Biochemist: Which surface does our minibinder cover on its target, a response regulatory domain-containing protein?

The target is: MSTILIVDDEYLIAEILSFALEDEGYLTVTAGSGSRALTILDRERPHLIITDYMMPGMNGIEFAEAARSNKQFETVPIILMSGAQAHLGVSRPDLFAAVYEKPFDIGLMVQNVKRLLGGL

The starting binder is: NLIAIAEVRSFSEFLARALDLIERGELTREEFLQLAFEFIVRKEDKVAEEFDEEDARRVLRRLGEAVQ

Computed backbone of the complex, before any changes:
């Protein structure tokens, strides 16, 4: 059973994505900020992370950089969601396995999640 | 279905119309989640005007569970 961490201060978006991923048999955990997400990484030990870009305090790129500084999460796939700033994530293939501009097709994102986790 | 979403003025109205379609077997759970996602991305300020975080989570979870 794989665990997916969803980091988004827009709680309804996090909830909708959780439903979609739970429907596919994944466990999901949500965090409303990058800082909160960092504090729970060791406890929750996600196999994949989905983060929004625009978040107060710590944006999704900053969060991903901080998560990567922990060796335990060095190879955990991270997906970035963004509105108008998707190009910032696309320029960082060292951080993000995929980048989606909102609103995106949830089914296509779930297929990519399966691919990323199925290879693990 | 896009025209219907464009006509709704609030998240409560969206949920009521979605529930009606679900009860008639005209909307799948996957379709409901996609439509809700698109509504929230387009009209996030209108959702926040009606629901605090816990209430919104409960409403979405309850509707999602009703779709079978």
């Amino acid at each position: 059973m794989s665990t997916i961490l969803i980091v988004d201060d827009e709680y309804l978006i996090a909830e909708i994505l959780s439903f979609a991923l739970e429907d596919e048999g994944y466990l999901t955990v949500t965090a409303g900020s990058g800082s909160r997400a960092l504090t729970i990484l060791d406890r929750e030990r996600p196999h994949l992370i989905i983060t929004d870009y625009m978040m107060p305090g710590m944006n999704g790129i900053e969060f991903a950089e901080a998560a990567r500084s922990n060796k335990q999460f060095e190879t955990v796939p991270i997906i970035l969601m963004s509105g108008a700033q998707a190009h910032l994530g696309v320029s960082r293939p060292d951080l993000f396995a995929a980048v989606y501009e909102k609103p995106f097709d949830i089914g296509l994102m779930v297929q990519n999640v399966k691919r990323l986790l199925g290879g693990l | 279905n896009l025209i219907a979403i464009a006509e709704v003025r609030s998240f409560s109205e969206f949920l009521a119309r979605a529930l009606d379609l679900i009860e008639r077997g005209e909307l799948t759970r996957e379709e409901f989640l996609q439509l809700a996602f698109e509504f929230i991305v387009r009209k996030e300020d209108k959702v926040a005007e009606e629901f605090d975080e816990e209430d919104a989570r409960r409403v979405l979870r309850r509707l999602g569970e009703a779709v079978q």

Structural biologist: Binder helices 2 and 4 cover a hydrophobic patch formed by the target's helical L12, I13, I16, F19 and I106 and its loop residues P103 and F104. Acidic target residues E10, E15 and D23 line the rim. All structures and binding effects here are computed, not measured.

Biochemist: Round 1 makes the binder substitutions R29E and E44A. Is that variant worse at binding than the start?

Structural biologist: Yes, it is predicted to be far worse, with no reliable placement. R29, on helix 2, forms a salt bridge with target D23, which glutamate would probably repel. E44A removes a like charge near target E10, but its effect can't be separated.

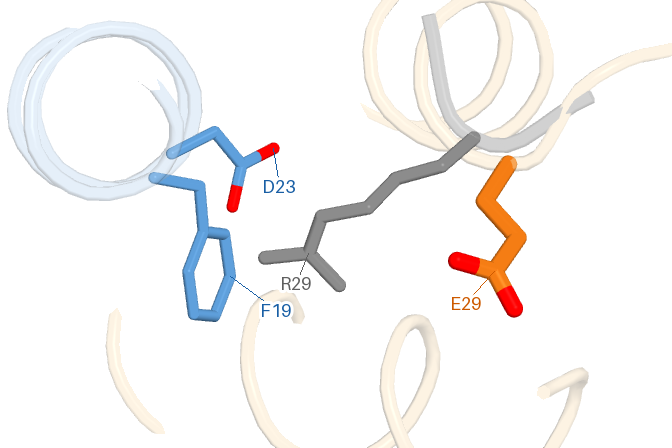
R29E overlaid on the earlier pose near target F19 and D23, with the old side chain gray, the new orange and target residues blue. Each close-up shows one of several predicted models, with close polar atoms joined by dashes; the discussion ignores those that don't recur across predictions.

Biochemist: Do F37A and F51M weaken binding?

Structural biologist: Yes, severely in the prediction, which finds no dependable pose. Loop residue F51 has no stable contact, whereas F37, on helix 2, nestles against target I13, I16, P103, F104 and I106. Alanine probably leaves a cavity there.

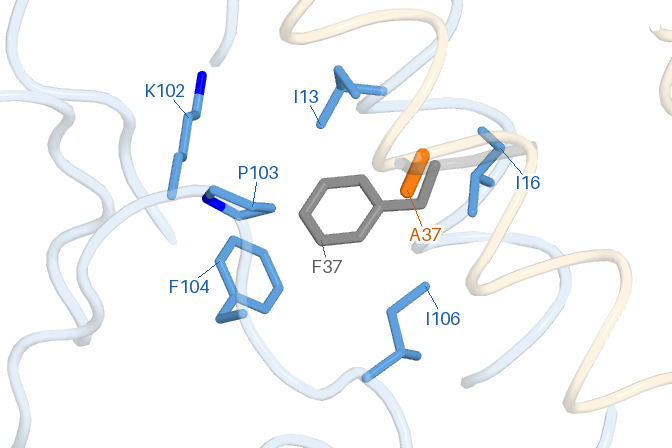
F37A amid target I13, I16, P103, F104 and I106.

Biochemist: Would A36L with R61H outcompete the start?

Structural biologist: No, it is expected to lose. L36 gains packing against target I16, but on helix 4, H61 loses arginine's salt bridge to target E15 and contact with F19. Those losses may outweigh the gain.

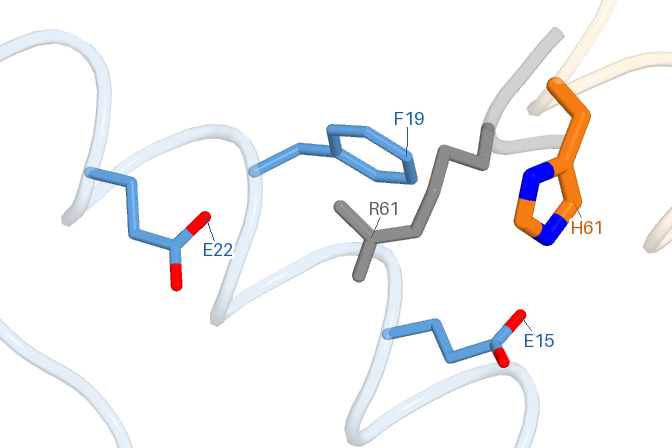
R61H near target E15, F19 and E22.

Biochemist: What do Q34R and E53R do to complex formation?

Structural biologist: It is predicted to be strongly disfavoured. Q34's amide hydrogen-bonds to the target backbone at F104 and I106, and arginine loses both links. R53 stays against target Y11 and bonds to the D9 backbone, apparently without compensating.

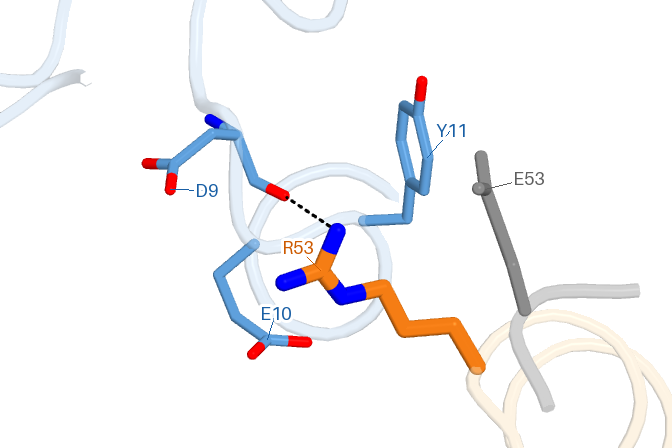
E53R beside target D9, E10 and Y11.

Biochemist: Would adopting E38Q and R61E improve our hit?

Structural biologist: No, that is a predicted setback. Q38 still rests on target P103, but E61 gives up target F19 and faces E15 with a like charge. Attraction plausibly becomes repulsion.

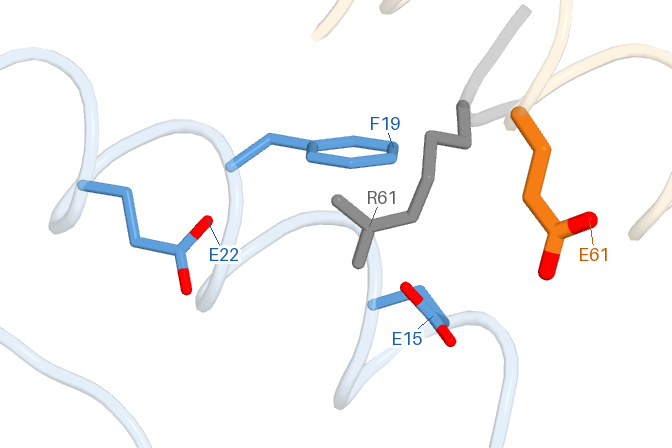
R61E near target E15, F19 and E22.

Biochemist: Do I40Y and V41R compromise recognition?

Structural biologist: Yes, modelled recognition suffers badly, leaving the placement uncertain. On helix 2, I40 fits against target L12 and I13, and V41 against target K102 and P103. The larger, more polar replacements may not fit.

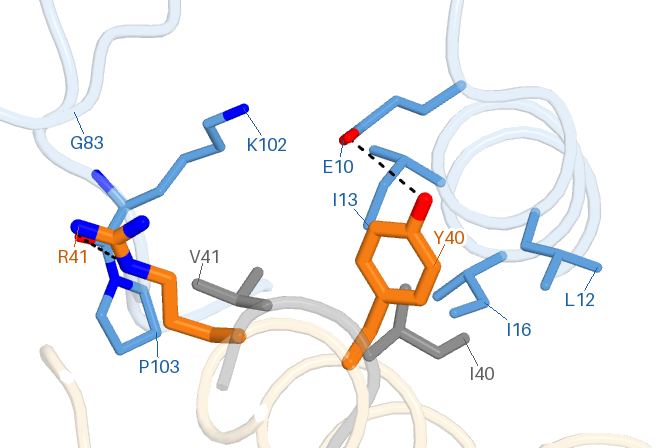
I40Y and V41R with target L12, I13, K102 and P103.

Biochemist: Is the variant with F37E and E38Q a worse binder than the start?

Structural biologist: Yes, far worse by prediction, with no convincing pose. Burying glutamate in the hydrophobic site that F37 fills is probably costly, although E38Q, beside target P103, may contribute.

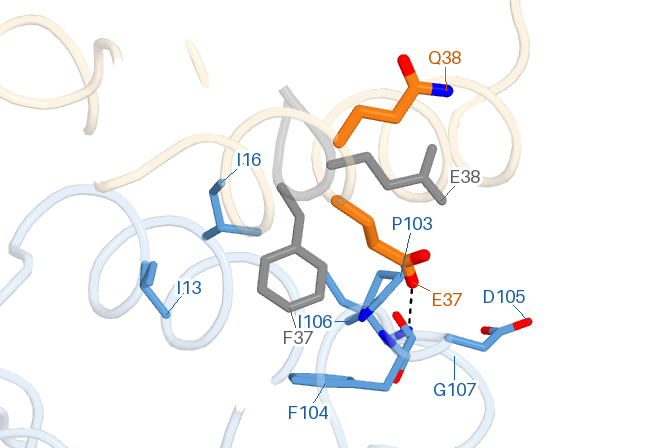
F37E and E38Q with target I13, I16, P103, F104 and I106.

Biochemist: Do A36S and E44M weaken binding?

Structural biologist: No, predicted binding looks unaffected. Position 36 only grazes target I16 either way. M44, on helix 3, removes the like charge near target E10 but hardly makes contact. The start remains the best design so far.

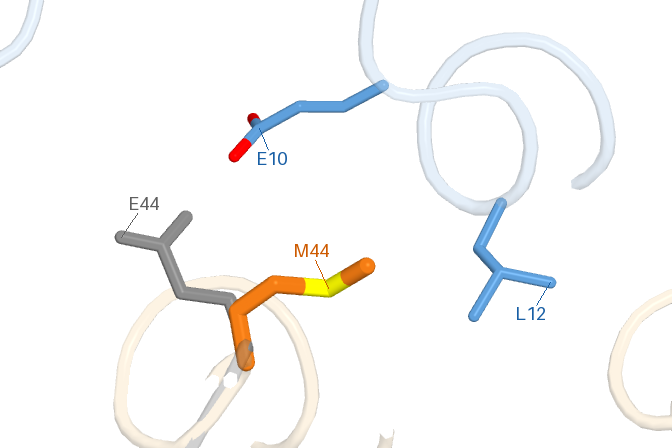
E44M near target E10 and L12.

Biochemist: Would L33M, F51I, E53M and L60W together outcompete it?

Structural biologist: No, that variant is predicted to lose. I51 and M53 gain contact with target L12, but M33 loses target A20, and W60 leaves target I16 for D23. Binder R61 also loses its bridge to target E15. The bulky tryptophan may unsettle helix 4.

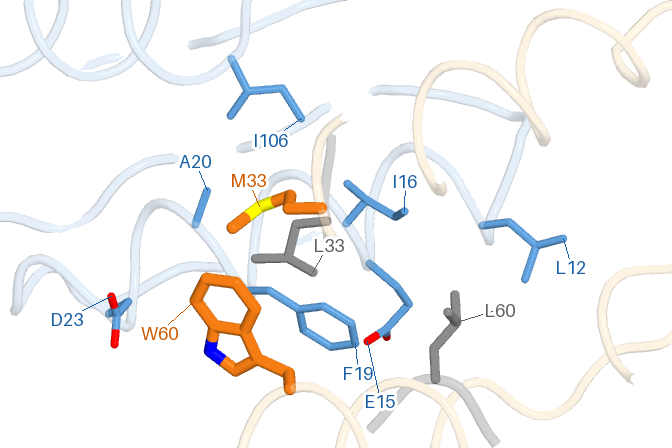
L33M and L60W with target I16, F19, A20 and D23.

Biochemist: How do Q34N and I40L affect complex formation?

Structural biologist: It is predicted to be favoured, so both carry forward. The shorter N34 loses the hydrogen bond to target F104, but keeps the one to I106 and now packs against that residue. L40 retains target L12 and I13. A snugger fit is plausible, though neither substitution is isolated.

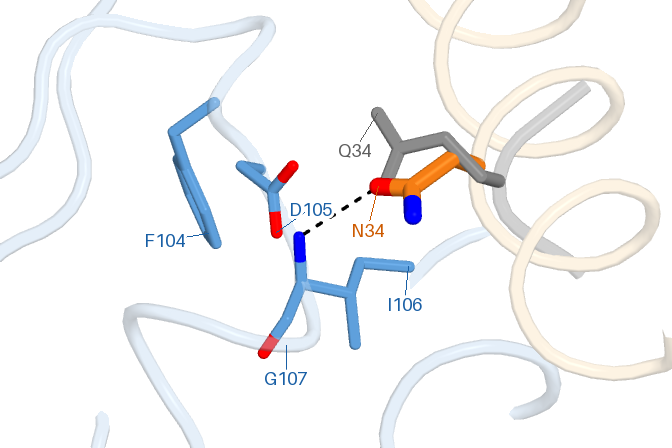
Q34N beside target F104, D105, I106 and G107.

Biochemist: Would adding F37N and L40T improve this new design?

Structural biologist: No, the computed setback is large, with no settled pose. Smaller polar side chains probably cannot replace F37 and L40 against the hydrophobic surface around target I13.

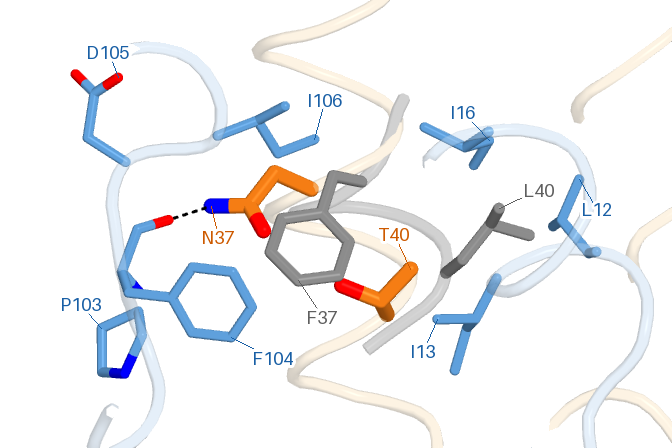
F37N and L40T with target L12, I13, P103 and F104.

Biochemist: Do L33V and G64W compromise recognition?

Structural biologist: Yes, greatly in the prediction, and no reliable complex emerges. L33, on helix 2, covers target I16, F19 and A20, while G64, on helix 4, skims target F19. Valine may fall short, or tryptophan may crowd the interface.

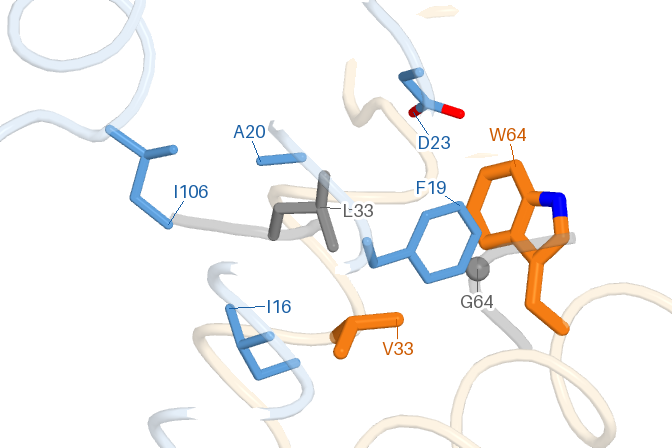
L33V and G64W overlaid on the earlier pose near target I16, F19 and A20.

Biochemist: With R9E, A18I, L33Y and R61K, is binding worse than for the best design so far?

Structural biologist: No, it is predicted to be better, and all four are kept. Y33 gives up target I16, retains F19 and A20, and hydrogen-bonds to D23, which seems to suit the patch's polar edge. K61 keeps target F19 but loses bridges to E15 and E22, while binder R57 now pairs with target E15. Binder positions 9 and 18 make no lasting contact. No single substitution can take the credit.

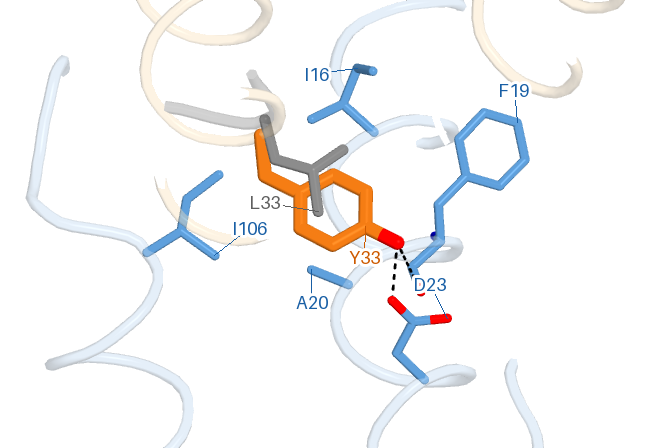
L33Y with target I16, F19, A20 and D23.

Biochemist: Do N34R, F37V, L40W and K61W weaken binding?

Structural biologist: Yes, predicted binding drops sharply, without a trustworthy pose. This round replaces the amide bonded to target I106, shrinks the central ring, and adds bulk near target L12 and F19. Any of these could hurt.

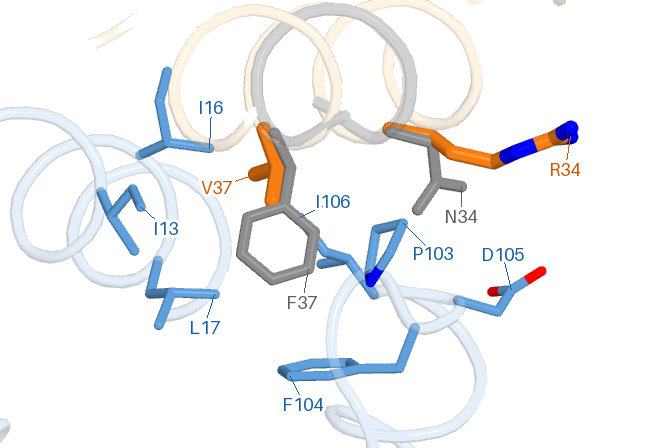
F37V and N34R overlaid on the earlier pose near target I13, P103, F104 and I106.

Biochemist: Would A6E with E53P outcompete the best design so far?

Structural biologist: Yes, it is expected to, and both carry forward. Binder loop position 6 has no consistent contact, and P53 touches target Y11 as glutamate does. Elsewhere, binder L40, R42 and R57 gain packing against target I16, P103 and F19, respectively. Proline may adjust helix 4, but the direct contacts don't explain the gain.

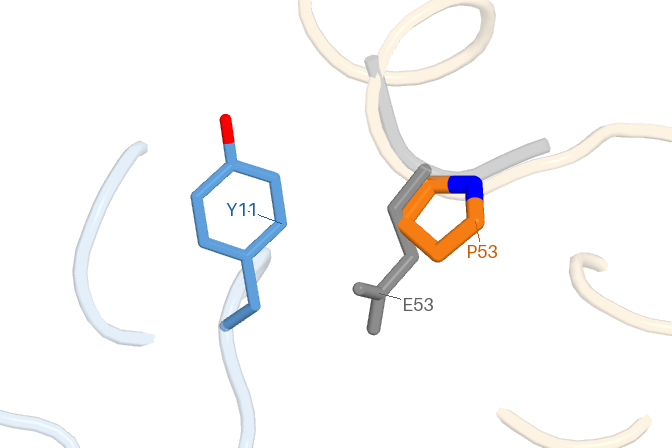
E53P beside target Y11.

Biochemist: What is the prediction for complex formation with R29P and Y33L?

Structural biologist: It is strongly disfavoured in the model. The salt bridge and hydrogen bond to target D23 both disappear, although L33 regains target I16. Proline may also distort helix 2.

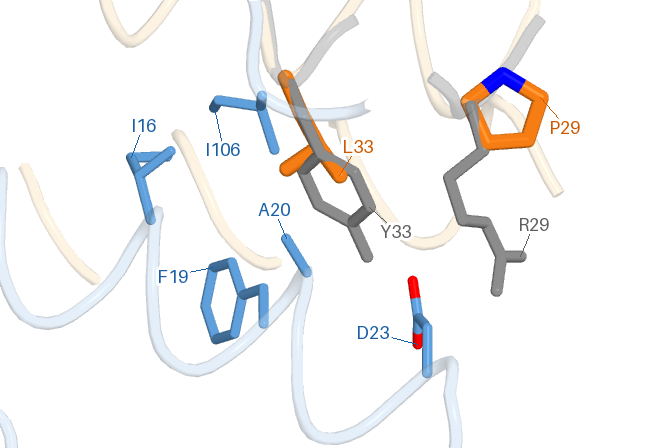
Y33L and R29P with target I16, F19, A20 and D23.

Biochemist: Would switching to Y33L with V41A improve our hit?

Structural biologist: No, a setback is predicted. L33 again loses the hydrogen bond to target D23, and the smaller A41 keeps target P103 but loses K102. Binder R29 remains, perhaps explaining the milder loss than in the previous round.

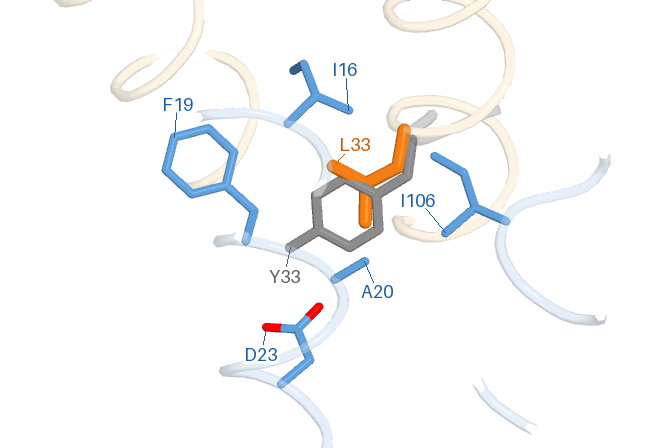
Y33L near target I16, F19, A20 and D23.

Biochemist: Do R29A and L60M compromise recognition?

Structural biologist: Yes, computed recognition declines. M60 preserves leucine's contact with target I16, but A29 cannot form the bridge to target D23. That loss is a likely cause, though packing elsewhere shifts too.

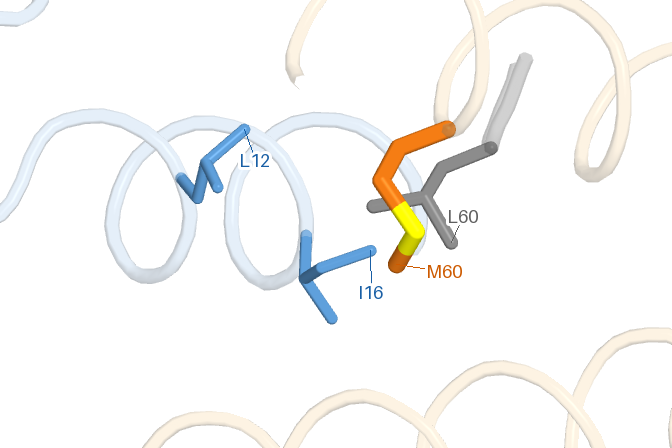
L60M beside target L12 and I16.

Biochemist: Which design is best overall?

Structural biologist: The one from round 15, predicted to bind far better than the start. It carries A6E, R9E, A18I, L33Y, Q34N, I40L, E53P and R61K.

Its sequence is: NLIAIEEVESFSEFLARILDLIERGELTREEFYNLAFEFLVRKEDKVAEEFDPEDARRVLKRLGEAVQ

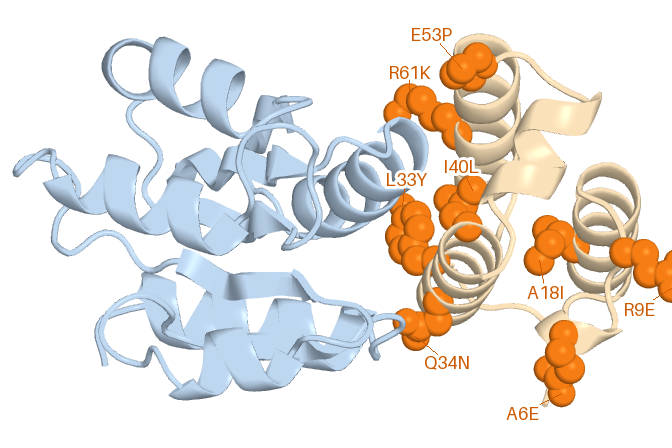
The final complex, with the target pale blue, the binder pale orange and side chains that differ from the start as orange spheres.

Biochemist: So what does this target want from a binder?

Structural biologist: The predictions favour a closely fitted hydrophobic centre: phenylalanine at binder position 37, between target I13 and the P103 loop, supported by medium-sized aliphatic residues at 40, 41 and 60. Around it, they favour arginine at 29 and tyrosine at 33 for target D23, a small amide at 34 for the target's I106 backbone, and positive charges at 57 and 61 near target E15 and F19. Proline at 53 is compatible with target Y11.

They disfavour small or polar residues at 37, bulky aromatics at 40 or 60, arginine at 34, acid at 61 and loss of arginine at 29. Since every round combines substitutions, each of these preferences is an inference.